The target is a glycerol dehydratase reactivase beta/small subunit family protein from Enterobacterales.

Target sequence: MQNLGIPKPPAVHLFYDEKIVSNDIIFQICMGLEEQGVPCQTSLQNTGESALQLGQRAARSSALRVGLGVSALGEAVLTHAQLPIDQALRSCAPESSLRKLRNIGANAGQLVKVIPFSEAT

Starting minibinder sequence: GLSKKEKLKLFKETYMAYLMIYQGILKSENPDEEEKKEIYDKAGEVAKKMAKEFSDEILEQFEKLEKAMGTAEGALIKMAEYIKELVANAQ

Modelled complex:
């Protein structure tokens, strides 16, 4: 009998633009999720979508219903699949500090765990 | 560290995020009255979990509103009003 593969564990999904200015952005966001003990699954996108559009698609693909989107310019958005398509929960502007980027990853984990959002120090 | 007002603002953001999430569920699933009550009851439990993580006083206030309103739905709405006032009045 063929092993059809073990299903991936539930994770926050992060969709990011292939033209992203720096992969350090993705690394820091993922570390914020890791601090919260919440799995993250990243996926490269070639669509030119906004961070919000990417985040909504990521959230809808996530079994945890939580998604992050990162545009080519480095804008990051946190959202949830059950929110209106044009609704972000938190965002980081382009060229945000690495501390802020790590924090929005932590916020995604906090959303999964139902605890208050943190803020970058 | 964060000020008391900054912490309250973050709590408010988180609370409103969950309220919006549950409102989205209601809109997309178009539940009957029994299902709607179940969804709001779950939302109430999420709100209490979040309140407990934030402060005993906030949790206590939610529980008082549940008793006064008789429904989780009423309590959630009144609690949103209360939290907004707390943020507005914080020093």

All structures and outcomes here are computational predictions about the binding interface, not measurements.

## Mutant 1: K49I

Is the K49I mutant a stronger binder than the starting design?

Result: No, it is predicted to be much weaker. K49, on the binder's second helix, rests against target V114. Isoleucine only grazes that valine, and binder E13 and T14 lose their packing against target F117. Although more hydrophobic, the shorter, branched side chain may lack lysine's reach.

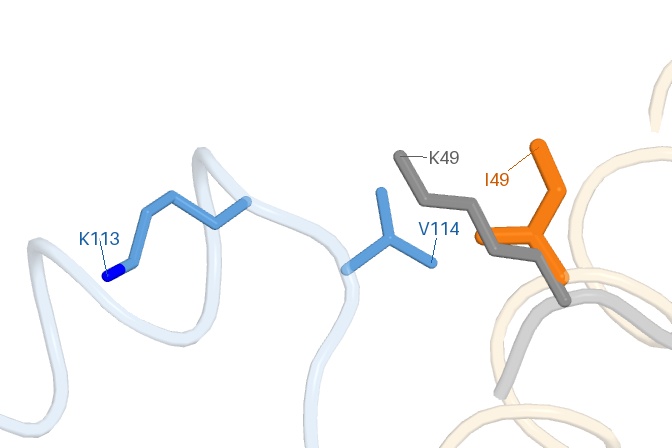
K49I is shown with the old side chain in gray, the new one in orange, and target K113 and V114 in blue. Only one of the repeated predictions is pictured each time, with dashes for its possible hydrogen bonds; the text counts only contacts that most of the models share.

## Mutant 2: K49R

Does K49R improve the fit with the target?

Result: No, predicted binding worsens. Arginine keeps the positive charge but only brushes target K113 and V114, while binder V46 picks up contact with V114. Its broad, flat tip may fit less easily here than lysine's. The starting design remains the current lead.

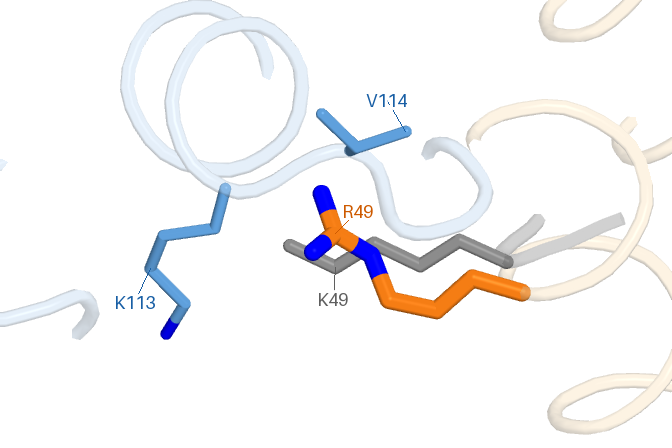
K49R is shown beside target K113 and V114.

## Mutant 3: E34K

Does E34K make the binder bind the target better?

Result: Yes, predicted binding goes up. Neither glutamate nor lysine at this second-helix position keeps a steady contact with the target. Binder M50 gains packing against target P116, but the contacts do not explain how the charge reversal helps. E34K is carried forward in the current lead.

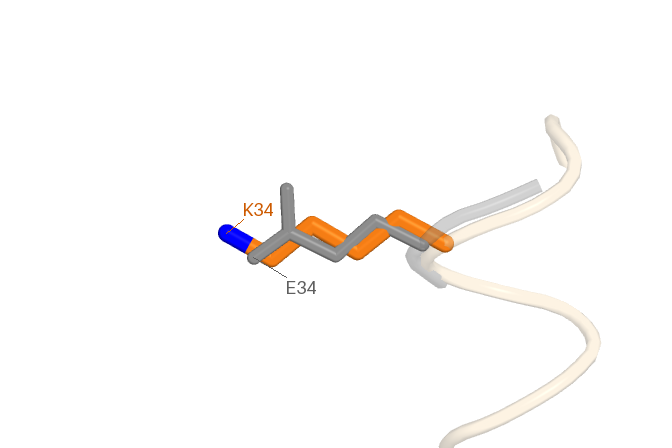
E34K is shown with no target residue near enough to draw.

## Mutant 4: L2H/I21M/E53G

Relative to the current lead, is L2H/I21M/E53G a tighter or a looser binder?

Result: Far looser, by prediction. In the lead, binder loop residue L2 touches target E119 and T121, first-helix I21 sits against target H80 and L83, and second-helix E53 meets target I115. The mutant cannot be placed reliably on the target. Glycine removes a side chain and tends to destabilize helices, but no single edit can take the blame.

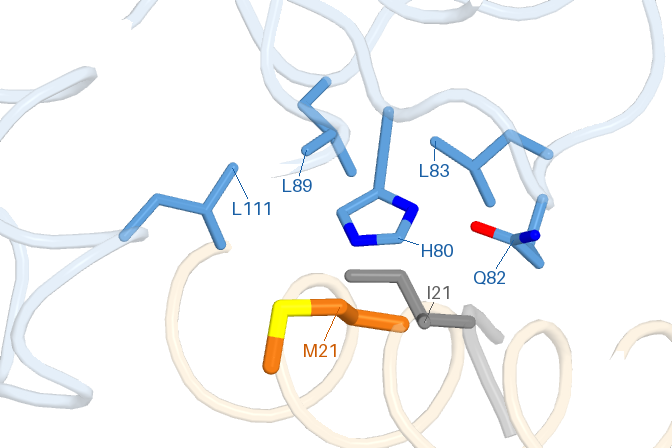
I21M is shown with target H80, Q82, L83, L89 and L111.

## Mutant 5: L2Y/Y18R/F54Y

Is L2Y/Y18R/F54Y a stronger binder than the current lead?

Result: No, it is expected to be much weaker. Besides changing the binder's L2 loop position, it replaces first-helix Y18, which lies against target L111 and V114 and hydrogen-bonds to the L111 backbone, and second-helix F54, which meets target P116. No dependable binding arrangement emerges. Putting a charged arginine against nonpolar side chains is a plausible cause, though it is not tested alone.

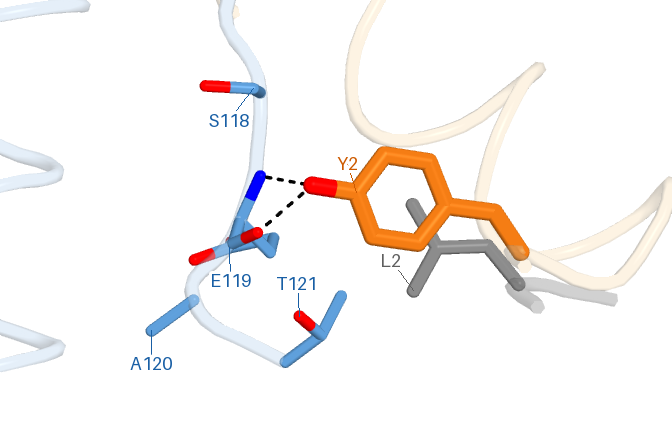
L2Y is shown near target S118, E119, A120 and T121.

## Mutant 6: E13D

Does E13D improve complementarity at the interface?

Result: No, modelled binding worsens. E13, on the binder's first helix, forms a salt bridge with target R90 and leans on target F117. Aspartate is one carbon shorter but keeps both interactions, so the contacts alone do not explain the drop.

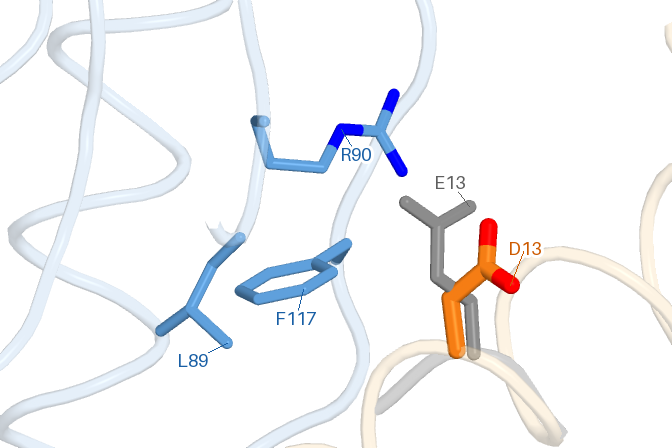
E13D is shown with target L89, R90 and F117.

## Mutant 7: E35L/M50Q/M69Y

Does E35L/M50Q/M69Y help the binder hold the target?

Result: Yes, predicted binding goes up. On the binder's second helix, L35 settles against target R65 and Q82, where E35 had no lasting contact. Q50, on the same helix, touches target P116 more lightly than methionine did, and binder loop position 69 stays out of steady contact.

Elsewhere, binder M20 gains target L83 and L89, and binder K42 gains target V114. Binder L2, E13 and K49 lose packing against target E119, F117 and V114, respectively. The binder seems to shift its seating, perhaps anchored by the leucine. All three edits join the current lead.

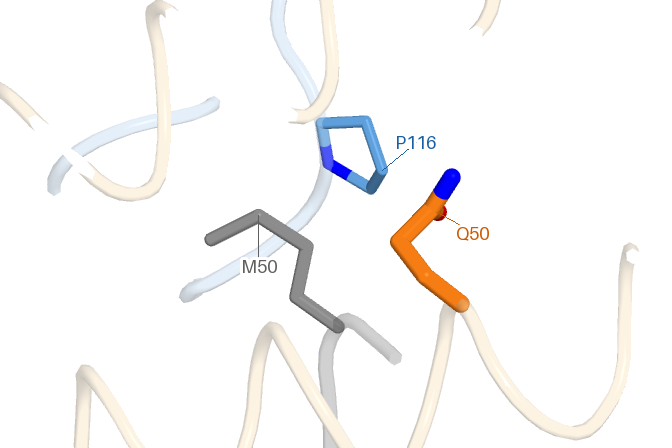
M50Q is shown beside target P116, with the old binder laid onto the new pose.

## Mutant 8: K49R on the current lead

Relative to the current lead, does K49R now give a tighter or a looser binder?

Result: Neither; predicted affinity is about the same. Binder K49 now hydrogen-bonds to the backbone of target V114 and lies along target I115, and arginine does both. This role may be easier for it to fill than the earlier packing against V114. Lysine stays.

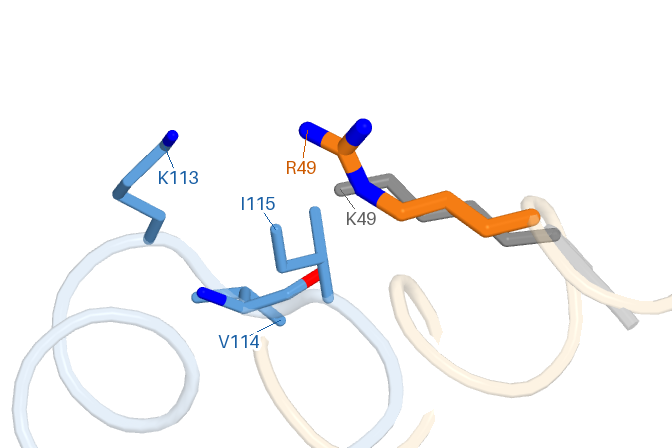
K49R is shown with target K113, V114 and I115.

## Mutant 9: E13K

Is the E13K mutant a stronger binder than the current lead?

Result: No, it is computed to be far weaker. Binder E13 pairs with target R90 but also sits near the like-charged target E119. Lysine might suit E119, yet the mutant has no reliable bound position. Trading the R90 salt bridge for repulsion probably outweighs any benefit.

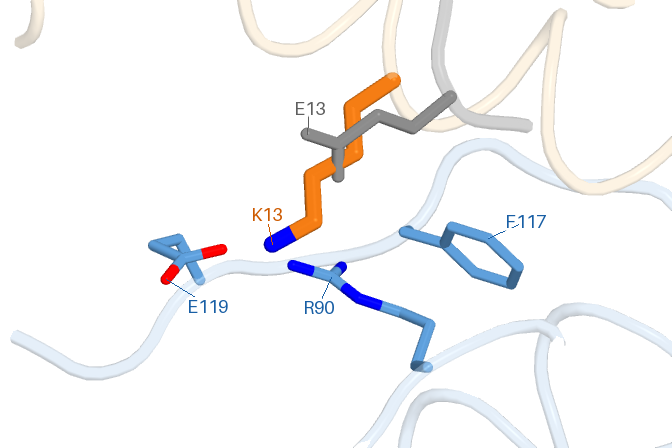
E13K is laid onto the lead's pose beside target R90, F117 and E119.

## Mutant 10: E13R

Does E13R make the interface more complementary?

Result: No, predicted binding worsens sharply. Arginine also removes the binder's acidic partner for target R90, and again the placement is uncertain. Two different positive side chains faring so poorly suggests that charge is the problem.

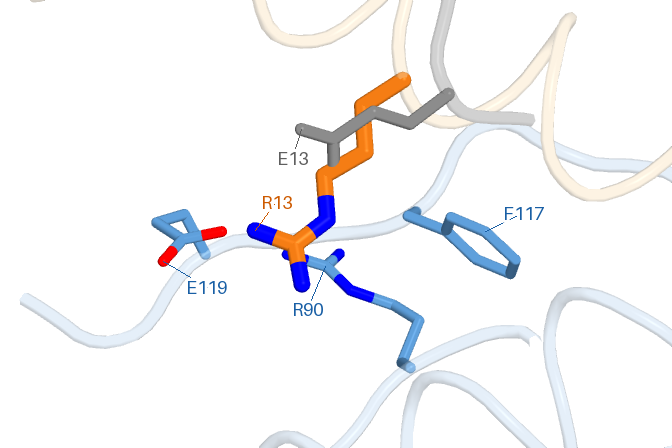
E13R is overlaid on the lead's pose with target R90, F117 and E119.

## Mutant 11: L35E

Does L35E, which restores the starting residue, make the binder bind better?

Result: No, it is predicted to bind much worse. Glutamate gives up leucine's contacts with target R65 and Q82. Binder M20 loses target L83 and L89, and binder A17 loses target F117, while the earlier packing of binder L2, E13 and K49 returns. Because Q50 and Y69 remain, this isolates L35 as important to the lead's seating. An acid might look like a natural partner for target R65, but no steady salt bridge forms.

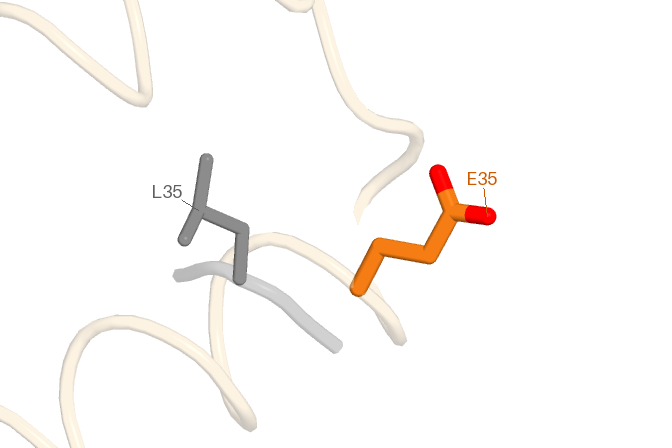
L35E is shown with the old binder laid onto the new pose and no target residue near enough to draw.

## Mutant 12: V46L

Compared with the current lead, is V46L a tighter or a looser binder?

Result: Tighter, by prediction. V46, on the binder's second helix, only skims target V114. Leucine reaches farther and nestles against target V114, I115 and P116. The extra carbon likely fills space beside this hydrophobic loop. V46L joins the current lead.

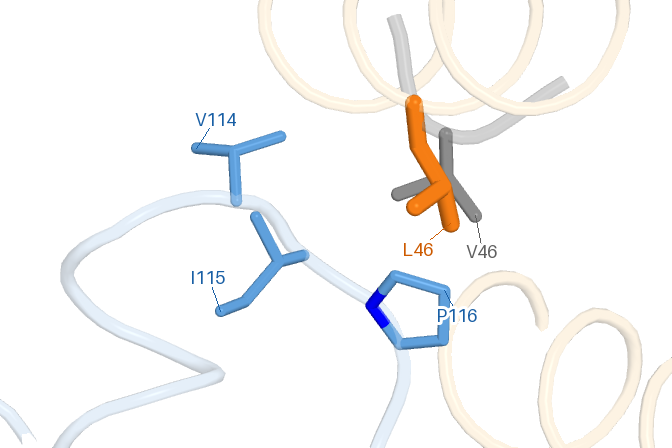
V46L is shown with target V114, I115 and P116.

## Mutant 13: I21N

Is the I21N mutant a stronger binder than the current lead?

Result: No, it is expected to be far weaker. Binder I21 fits against target H80 and L83, whereas the asparagine mutant cannot be placed with confidence. A polar amide probably pays a price for leaving water and covers this surface less well than isoleucine.

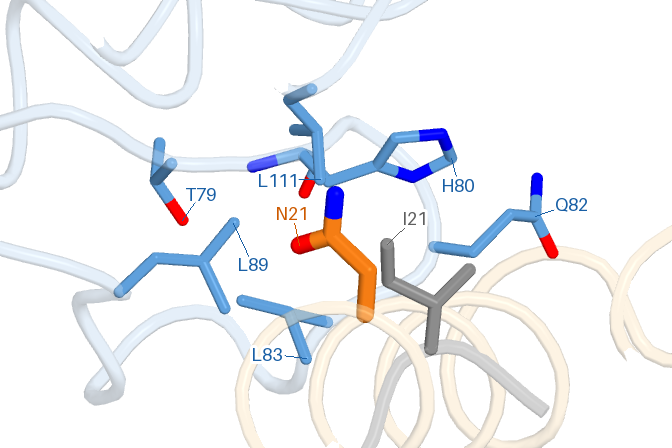
I21N is laid onto the lead's pose among target residues including H80, Q82 and L83.

## Mutant 14: E13D on the current lead

Does E13D improve the interface in this background?

Result: No, modelled binding is essentially unchanged. Aspartate keeps the salt bridge to target R90, gains packing against target F117, and no longer sits close to target E119. Those changes may offset whatever cost it carried in mutant 6. The lead keeps E13.

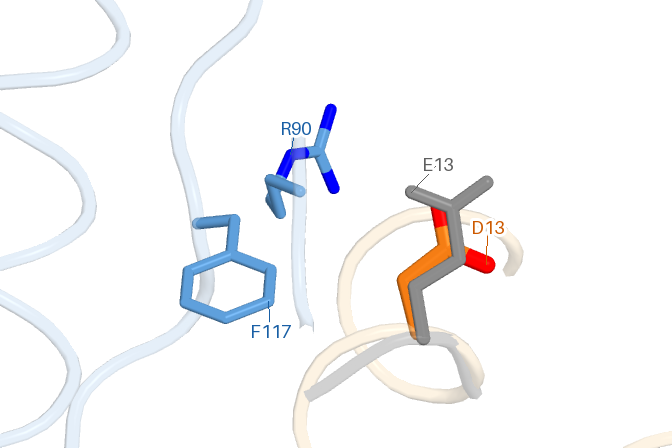
E13D is shown beside target R90 and F117.

## Mutant 15: L35F

Does L35F make the binder grip the target better?

Result: No, it is predicted to bind much worse. Phenylalanine does not keep leucine's contacts with target R65 and Q82. Binder T14, M20 and K42 also lose packing against target F117, L89 and V114, respectively. Taken with L35E, this suggests that the site depends on leucine's size and shape as well as its hydrophobicity.

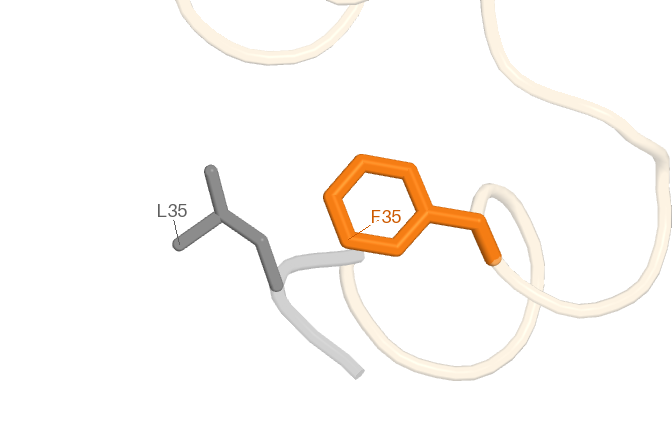
L35F is shown with the old binder overlaid on the new pose and no target residue close enough to draw.

## Mutant 16: L10Y

Relative to the current lead, is L10Y a tighter or a looser binder?

Result: Looser, as modelled. L10, on the binder's first helix, lies against target F117, S118 and E119, and tyrosine keeps only E119. Binder E13 also loses its salt bridge to target R90, and binder Q50 its packing against target P116. The bulkier ring may push these partners apart.

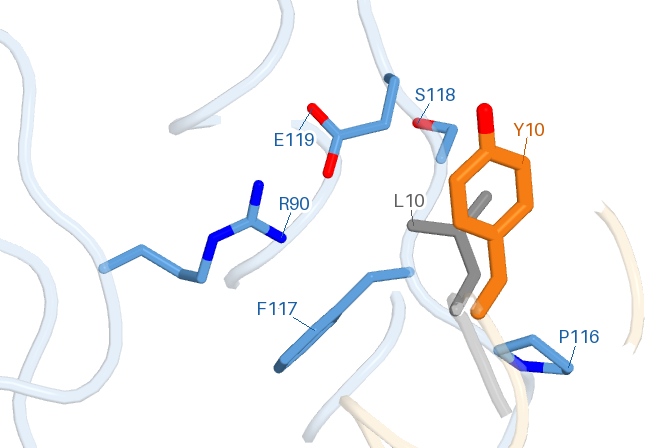
L10Y is shown with target R90, P116, F117, S118 and E119.

## The final design

The best design is mutant 12, which carries E34K/E35L/V46L/M50Q/M69Y. It is predicted to bind far better than the start, and its interface is modelled with confidence.

Final sequence: GLSKKEKLKLFKETYMAYLMIYQGILKSENPDEKLKKEIYDKAGELAKKQAKEFSDEILEQFEKLEKAYGTAEGALIKMAEYIKELVANAQ

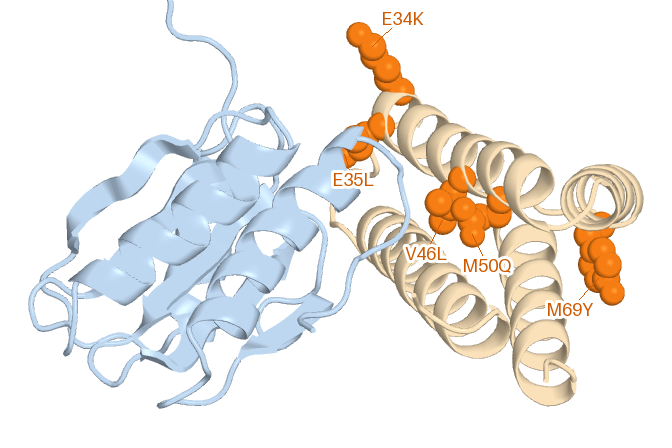
The final complex is shown with the target in pale blue, the binder in pale orange, and side chains that differ from the start as orange spheres.

## What this target wants

The predictions favor aliphatic side chains of well-matched size: binder L10 against target F117 to E119, I21 against target H80 and L83, L35 against target R65 and Q82, and L46 along target V114 to P116. Binder T14 and Y18 add packing and hydrogen bonds to the target backbone, though neither is edited alone.

They also favor an acid at binder position 13, facing target R90, and lysine at 49, reaching the backbone of target K113 and V114. Aspartate at 13 and arginine at 49 are tolerated only in some backgrounds. Binder K34 helps without steady contact, while the separate value of Q50 and Y69 is unknown.

For predicted binding, the things to avoid in the binder are positive charge at 13, a polar residue like asparagine at 21, glutamate at 35, short, branched isoleucine at 49, and aromatic rings in place of the leucines at 10 and 35.